The target is a HIT domain-containing protein from the Microgenomates group.

Target sequence: MESCVFCKIAAGSLPAEKVYEDDEMIVIPDKNPAAAIHLLFISKSHGEEFHSVDPGKLARMLGKVREKIAELKMAYRVAMNGMGATLVSNHLHIHLLEKVSADRPV

Starting nanobody, numbered sequentially along the chain: QVQLQESGGGLVQAGGSLRLSCAASGTISSIWATGWYRQAPGKERELVAGISRGGVTGYADSVKSRFTISRDNAKNTVYLQMNSLKPEDTAVYYCAAFGAGTPLFTYWGQGTQVTVSS

This is the structural model for those sequences.
């Protein structure tokens, strides 16, 4: 909660360049991007993982990802890193990255 | 708050080269990425090259190895060097800047025509 960087961003106590915000999520550019265009879709709620989040909320978050893909007109990768693969566990976030090569392993 | 001015388009023979420029002014510190888009007649606008604020670049497969995106921070200008041009590269090329602030906004230039004759 207080130590979680995404909680601080969602609460407004840590500044971030918000591209989109609603009652359930915020969207920001990644501070250390892995691609020319790299967005994070961050739940406003702590304690959620991909397997445990309300399916309706997950669908709404993915709907926003789809909307941004359509707007950006780019080749893309969508990724979600769970526990053991992310530095910020227990706080749902989805990556949208410009995809630079189809030959790259997942 | 951000104004973009493209230049460098024109008519060129197949196999030739052009360099497009996108000069930015205004609140440019809020830009987190810049991209070159193109739109050919009857086609949707597509991203062909992008560059992040930190210099990470990316290219569409159709232009990879032929086009190079770069930035001159002293001039606040992003370039697209286009080599080995083909007739299928014919399009209006647009510079776009992705800025923070209000949701879902981007800044667009007016576009510059590139025509590649065979």
């Amino acid at each position: 909660m207080e130590s979680c960087v995404f909680c601080k961003i969602a609460a407004g106590s840590l500044p971030a360049e918000k591209v989109y915000e609603d009652d359930e999520m915020i969207v920001i550019p990644d501070k250390n991007p892995a691609a020319a265009i790299h967005l994070l879709f961050i739940s406003k709620s702590h304690g959620e993982e991909f397997h445990s989040v309300d399916p309706g909320k997950l669908a709404r978050m993915l709907g926003k990802v789809r909307e941004k893909i359509a707007e950006l007109k780019m080749a893309y990768r969508v990724a979600m890193n769970g526990m053991g693969a992310t530095l910020v566990s227990n706080h749902l976030h989805i990556h949208l990255l410009e995809k630079v090569s189809a030959d790259r392993p997942v | 708050q951000v104004q973009l001015q493209e230049s460098g388009g024109g008519l060129v023979q197949a196999g030739g080269s052009l360099r497009l420029s996108c000069a930015a002014s205004g609140t440019i510190s809020s830009i987190w990425a810049t991209g070159w888009y193109r739109q050919a007649p009857g086609k949707e606008r597509e991203l062909v090259a992008g560059i992040s604020r930190g210099g990470v670049t990316g290219y569409a497969d159709s232009v990879k190895s032929r086009f190079t995106i770069s930035r001159d921070n002293a001039k606040n200008t992003v370039y697209l060097q286009m080599n080995s041009l083909k007739p299928e590269d014919t399009a209006v090329y647009y510079c776009a800047a992705f800025g923070a602030g209000t949701p879902l906004f981007t800044y667009w230039g007016q576009g510059t025509q590139v025509t590649v004759s065979s």

All structures and effects on binding described here are computed predictions, not laboratory measurements.

What does phenylalanine in place of Leu104, in the binder's CDR3, do? It is predicted to strengthen binding, and this variant becomes the incumbent, the best design so far and the basis for the next. The ring lies against the target's Val19 and Lys68 as leucine does, though the backbone hydrogen bond to Val19 is lost. Binder Thr102 gains contact with target Tyr20, so broader packing may outweigh that loss.

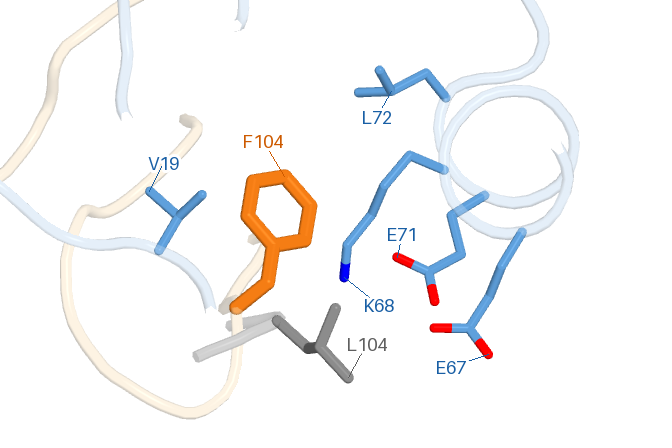
Phenylalanine (orange) in place of Leu104 (gray), with target Val19, Glu67, Lys68, Glu71 and Leu72 in blue. These views use one predicted model apiece and draw its polar contacts as dashes; the text follows the consensus of the predictions, so the two can differ.

How about leucine in place of Ser30 in CDR1, with threonine in place of Gly54 in CDR2? The pair is computed to be favorable and is carried forward. Position 30 has no lasting contact either way, while Thr54 now grazes the target's Lys31 and Pro33, and binder Ser52 settles against Pro33. That points toward CDR2, but neither replacement is tested alone.

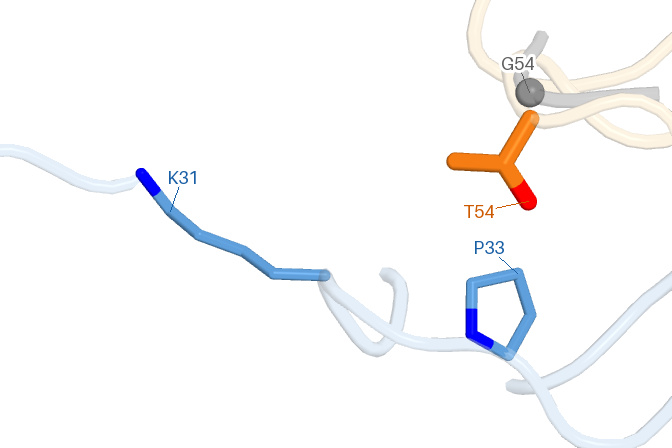
Threonine in place of Gly54, beside target Lys31 and Pro33.

What happens in CDR2 with lysine in place of Arg53 and leucine in place of Val56? This variant scores far below the incumbent. Lysine keeps the positive charge but not arginine's salt bridge to target Glu17. Leucine rests on target Pro33, where valine rests on Ala35, and binder Ser52 loses its own contact with Pro33. Even conservative replacements can rearrange an interface.

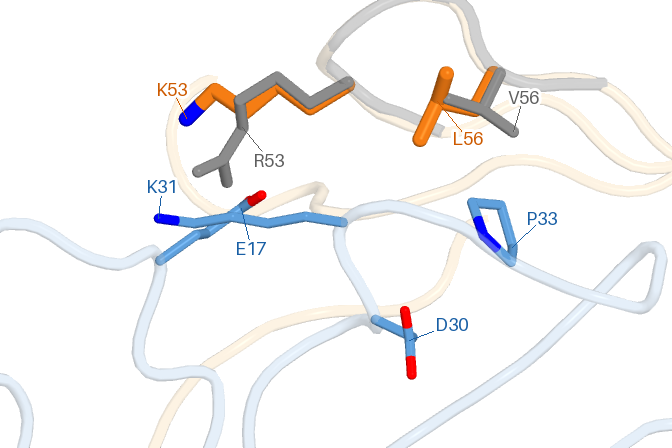
Lysine in place of Arg53 and leucine in place of Val56 near target Glu17 and Pro33, with the old binder overlaid on the new pose.

Does isoleucine in place of Pro103, in CDR3, make a difference? Predicted binding is about the same, so the incumbent stays. Proline only brushes the target's Val19 and isoleucine makes no consistent contact, leaving little to gain or lose directly.

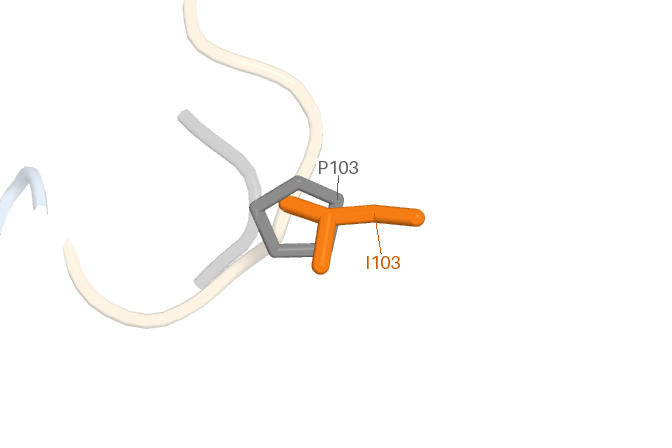
Isoleucine in place of Pro103, with no target residue close enough to draw.

What follows from proline in place of Ser52 and tyrosine in place of Thr57, both in CDR2? They are predicted to destabilize the complex greatly. Position 52 leaves the target's Pro33 and Ala36, position 57 loses its light touch on Ala36, and the binder shifts. CDR3 gains contacts at target Val19 and Tyr20, but binder Trp32 parts from Ile37, Tyr37 loses its hydrogen bond to Leu72, and Glu44 its salt bridge to Lys73.

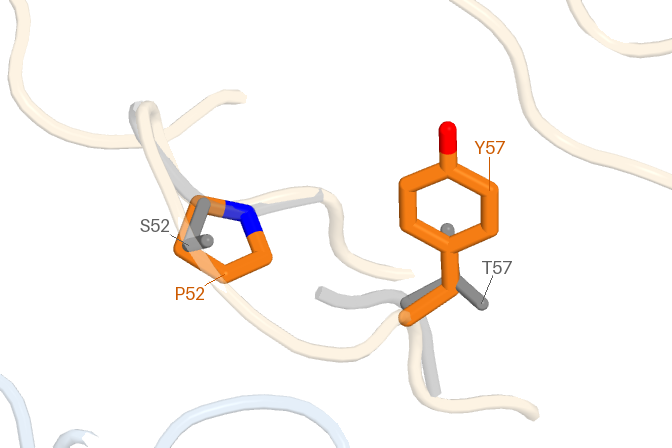
Proline in place of Ser52 and tyrosine in place of Thr57, with the old binder overlaid on the new pose.

How does CDR3 respond to aspartate in place of Phe98 and proline in place of Gly99? The variant is expected to be a much weaker binder and cannot be placed reliably on the target. Phe98 normally lies against the target's Ile37 and Leu72, a hydrophobic surface ill suited to a charge. Gly99 has no regular contact, but proline could distort the loop, so either may be responsible.

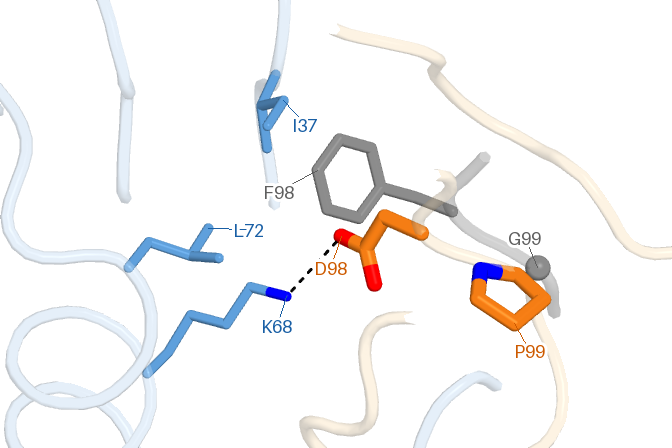
Aspartate in place of Phe98 and proline in place of Gly99, with target Ile37, Lys68 and Leu72.

And isoleucine in place of Thr106, farther along CDR3? It scores above the incumbent and is kept. Threonine has no stable contact, whereas isoleucine just reaches Glu71 and Leu72 on the target's helix. Binder Thr102 also meets target Lys18, and Phe104 recovers the backbone hydrogen bond to target Val19, suggesting that the loop is seated better.

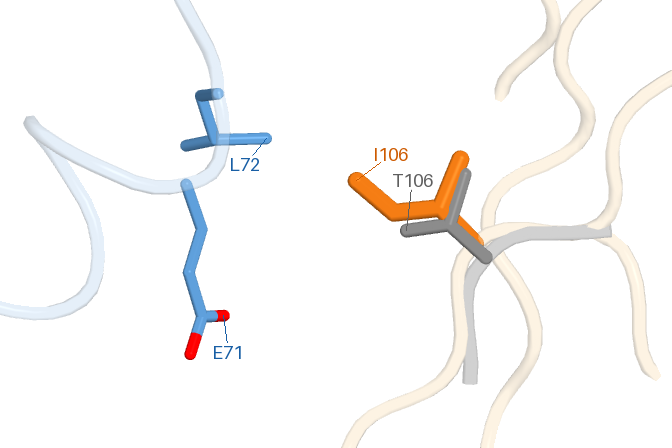
Isoleucine in place of Thr106, beside target Glu71 and Leu72.

What comes of asparagine in place of Gly58 in CDR2, with valine in place of Ile106? The combination is computed to be strongly unfavorable. Glycine only skims the target's Ala36 and Glu98, while asparagine presses on both and on Ala35, and hydrogen-bonds to the Ala36 backbone. Yet valine no longer reaches target Glu71, binder Ser52 loses Pro33, and binder Thr102 loses Lys18 and Val19. New local contacts may come at the expense of the wider fit.

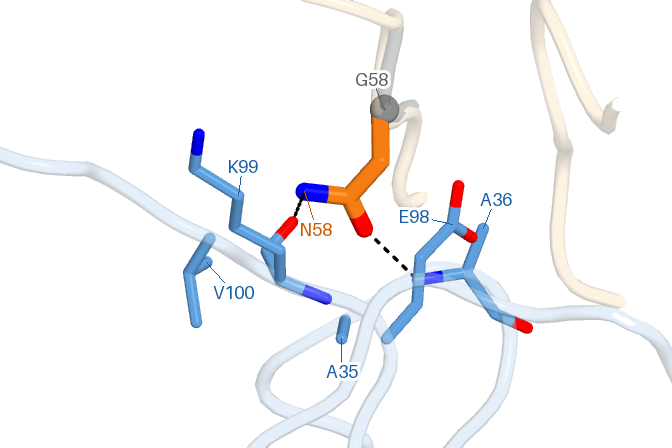
Asparagine in place of Gly58, with target Ala35, Ala36 and Glu98.

What is the effect of tryptophan in place of Ser52 on its own? It is predicted to weaken binding sharply, and no dependable binding mode emerges. Serine sits close against Pro33 and Ala36 in a target loop, where there is probably no room for an indole ring.

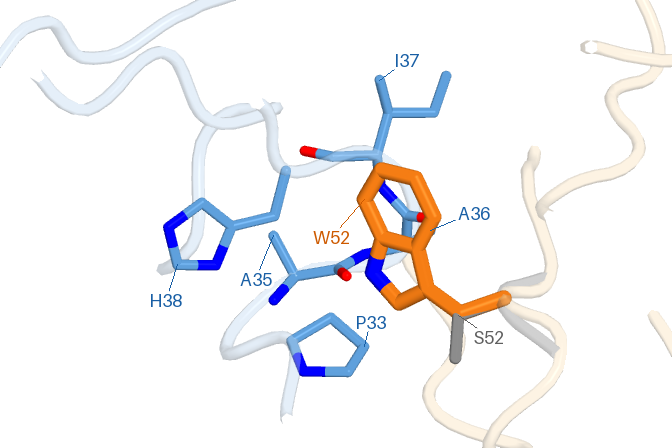
Tryptophan in place of Ser52, overlaid on the earlier pose, with target Pro33, Ala35 and Ala36.

Where does threonine in place of Ile28, in CDR1, leave the design? It scores about level with the incumbent and is not adopted. Neither side chain engages the target steadily, which fits the indifference to a more polar residue.

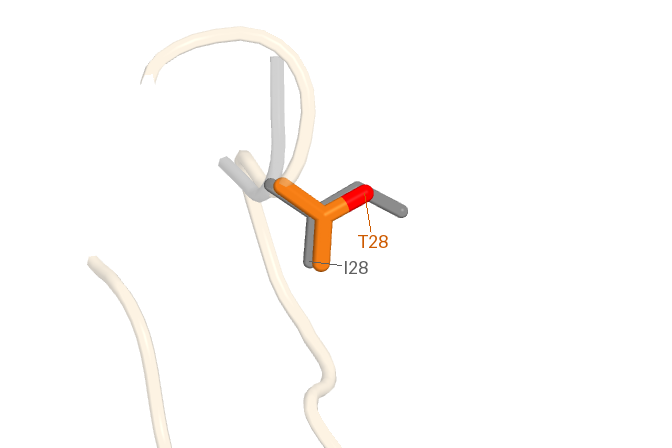
Threonine in place of Ile28, with no target residue within drawing range.

What if serine in place of Tyr59, in CDR2, accompanies isoleucine in place of Pro103? Together they are predicted to stabilize the complex, and both enter the incumbent. Position 59 still only grazes target Glu98, and position 103 gives up its faint contact with Val19. The larger change is nearby: binder Phe105 gains packing against the target's Val19, Leu39 and Lys68, while binder Thr102 withdraws from Lys18, Val19 and Tyr20. This CDR3 rearrangement may explain the gain. Ile103 alone is neutral in an earlier design, but that does not establish Ser59 as the cause.

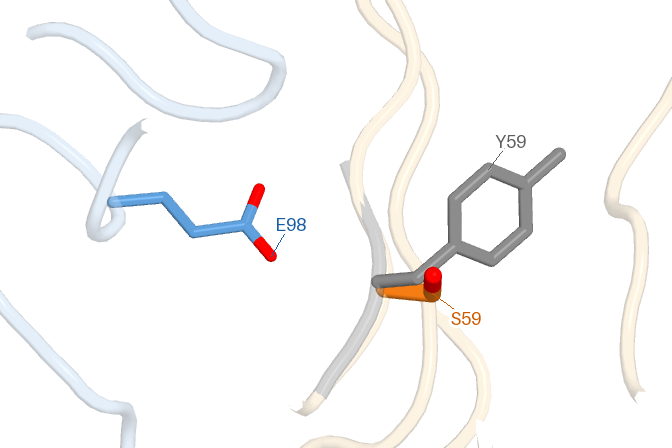
Serine in place of Tyr59, beside target Glu98.

How do isoleucine in place of Thr54 and valine in place of Phe105 fare? They score far below the incumbent, with no trustworthy placement of the binder. Thr54 merely brushes the target's Lys31 and Pro33, but Phe105 spans its Val19, Leu39, Lys68, Glu71 and Leu72. Valine is probably too short to bridge those strands and helix, though the CDR2 replacement may contribute.

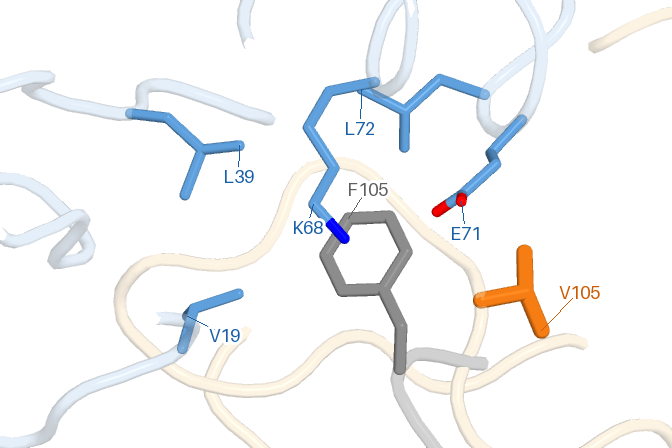
Valine in place of Phe105, overlaid on the earlier pose, with target Val19, Leu39, Lys68, Glu71 and Leu72.

What about phenylalanine in place of Trp32 in CDR1, with histidine in place of Ile106? This variant is expected to be a weaker binder. The smaller ring at 32 keeps the target's Pro29 and Leu39 but loses Ile37, while histidine, like isoleucine, hardly meets Glu71. Binder Phe105 also loses target Val19, Leu39 and Lys68. New contacts from binder Ala100 and Phe104 apparently do not compensate.

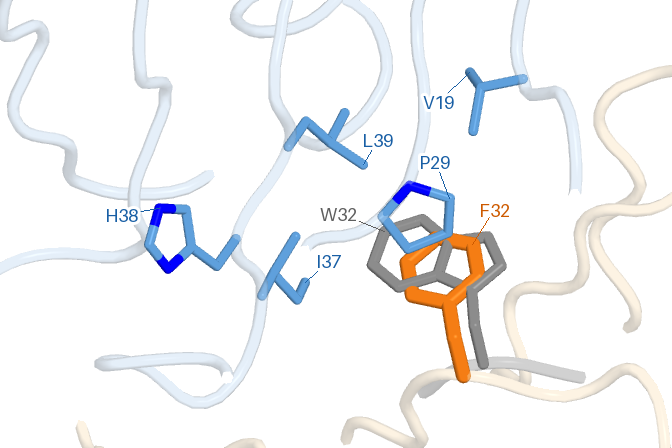
Phenylalanine in place of Trp32, with target Pro29, Ile37 and Leu39.

Which way do glycine in place of Arg53 and histidine in place of Ala100 move the prediction? They are computed to be highly unfavorable. Histidine in CDR3 lies against target Glu17 just as alanine does, but glycine has no side chain to form the salt bridge with it. Framework Leu47 also loses target Glu98. The missing charge pair is a plausible cause, though it is not isolated.

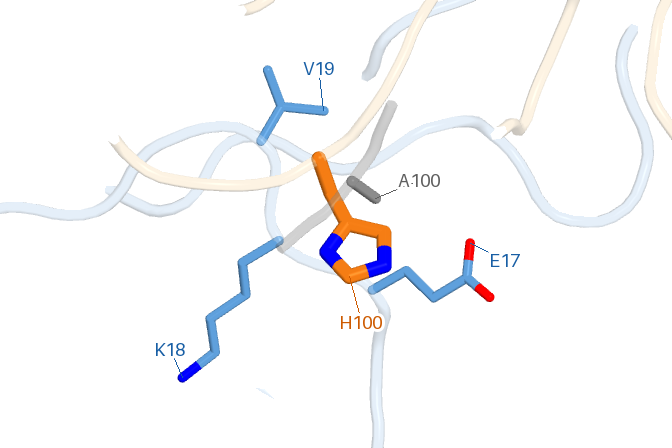
Histidine in place of Ala100, with target Glu17, Lys18 and Val19.

And when glycine in place of Arg53 is paired with histidine in place of Ser52? Binding is predicted to weaken greatly. Histidine retains serine's contacts with the target's Pro33 and Ala36, but the binder moves and the salt bridge to Glu17 disappears. In the framework, Leu47 loses target Glu98 and Asp61 its salt bridge to target Lys99, so the disturbance reaches beyond CDR2.

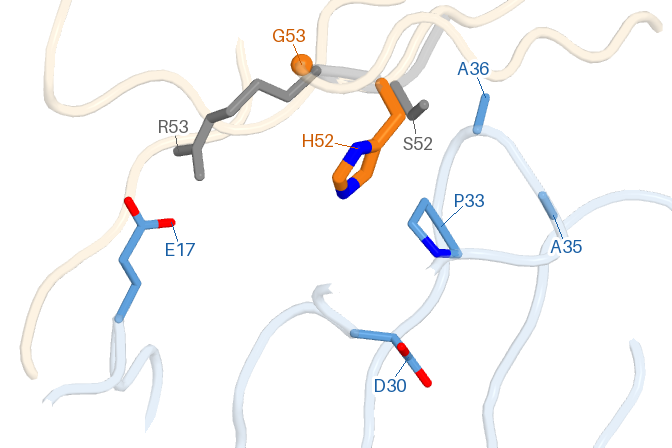
Histidine in place of Ser52 and glycine in place of Arg53, with target Glu17, Pro33 and Ala36.

What does isoleucine in place of Phe105 do by itself? It is predicted to destabilize the complex. Although hydrophobic, isoleucine holds none of the ring's contacts across the target's strands and helix. Neighboring Phe104 takes up target Val19 and Lys68, with a backbone hydrogen bond to Val19, but seems an incomplete substitute. Reach and shape appear to matter here.

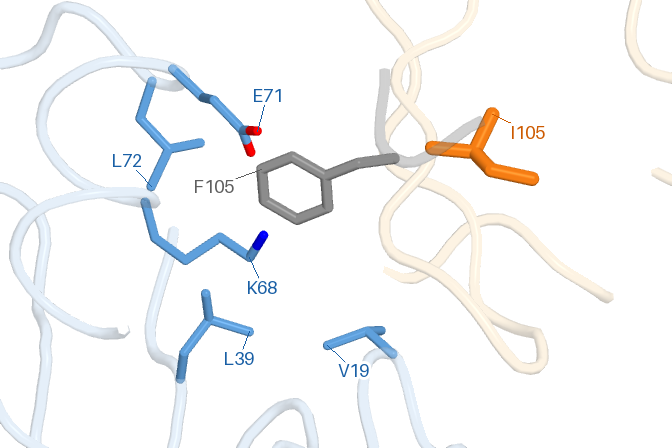
Isoleucine in place of Phe105, with target Val19, Leu39, Lys68, Glu71 and Leu72.

How does CDR2 take leucine in place of Thr54 and phenylalanine in place of Gly58? The variant is expected to be a far weaker binder, and its position on the target is unresolved. In the incumbent, Thr54 lightly touches target Lys31 and Pro33, and Gly58 does the same at Ala36 and Glu98. Added bulk may crowd these loops, but there are no reliable new contacts to confirm it.

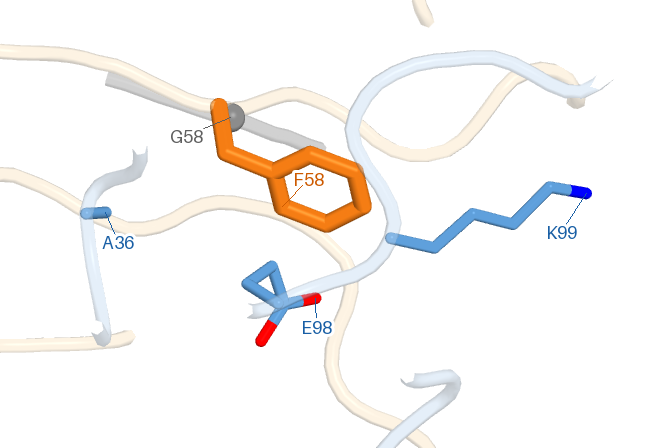
Phenylalanine in place of Gly58, with target Ala36, Glu98 and Lys99.

What results from isoleucine in place of Ser52? It scores far below the incumbent and yields no convincing bound arrangement. Isoleucine is much smaller than tryptophan, yet even its branched side chain seems too much for the space serine occupies beside the target's Pro33 and Ala36.

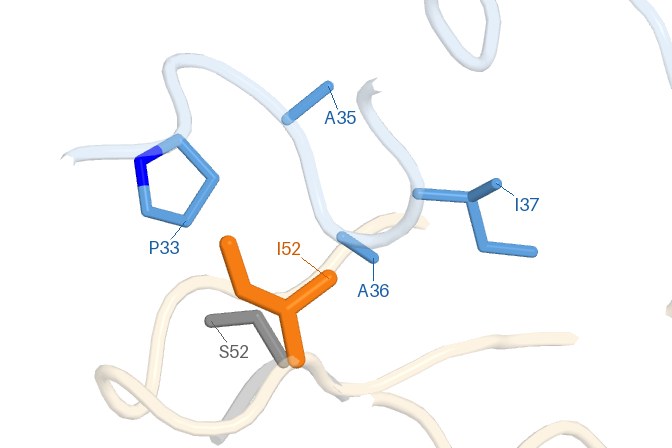
Isoleucine in place of Ser52, overlaid on the earlier pose, with target Pro33, Ala35, Ala36 and Ile37.

Does serine in place of Gly101, in CDR3, change anything? It is computed to be unfavorable. Glycine forms a backbone hydrogen bond with target Lys18, which serine only grazes. That bond passes to binder Thr102, Phe104 engages target Val19, and Phe105 loses target Val19, Leu39 and Lys68. Glycine's flexibility may permit the loop shape that seats Phe105.

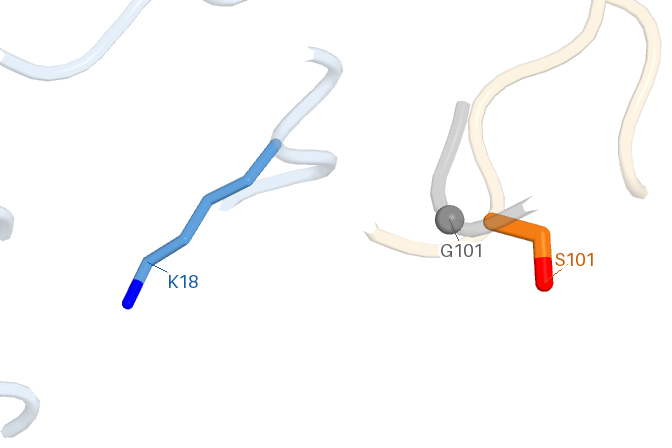
Serine in place of Gly101, beside target Lys18.

The best design overall carries leucine in place of Ser30, threonine in place of Gly54, serine in place of Tyr59, isoleucine in place of Pro103, phenylalanine in place of Leu104 and isoleucine in place of Thr106. It is expected to be a much stronger binder than the starting nanobody, and its interface is modelled with confidence.

Its sequence: QVQLQESGGGLVQAGGSLRLSCAASGTISLIWATGWYRQAPGKERELVAGISRTGVTGSADSVKSRFTISRDNAKNTVYLQMNSLKPEDTAVYYCAAFGAGTIFFIYWGQGTQVTVSS

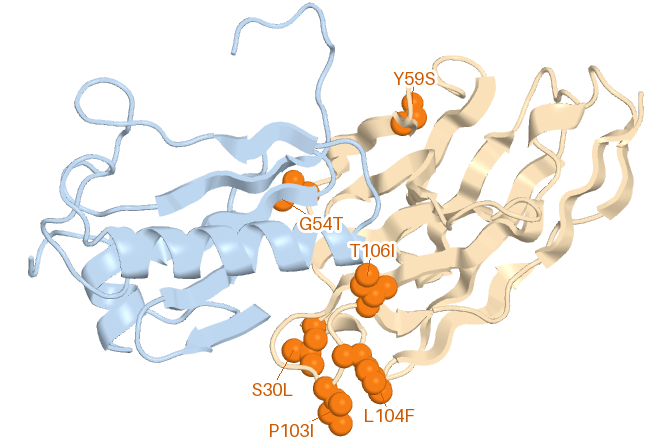
The whole final complex, with the target pale blue, the binder pale orange and side chains that differ from the start as orange spheres.

What, then, does this target want from a binder? The predictions favor large aromatic side chains over its hydrophobic strands and helix: binder Trp32 on Pro29, Ile37 and Leu39, binder Phe98 on Ile37 and Leu72, and binder Phe105 reaching from Val19 and Leu39 to the helix. Of these, only Phe105 is tested alone. Phenylalanine at 104 and isoleucine at 106 each help when introduced, though neither is a main contact in the best design.

Around that core, the predictions favor keeping the binder's Arg53 paired with target Glu17 and its Gly101 bonded to the backbone of target Lys18, with Ala100 and Val56 resting on target Glu17 and Ala35. The framework contributes too, although these positions are never varied: Glu44 and Asp61 pair with the target's Lys73 and Lys99, while Tyr37 and Leu47 hydrogen-bond to its backbone at Leu72 and Lys73.

The predictions also favor a compact CDR2, with serine at 52 and, on the less direct evidence of paired replacements, glycine at 58. They argue against added bulk at those positions, giving up Arg53, shrinking or charging the aromatic core, and CDR3 changes that draw Phe105 away from the target.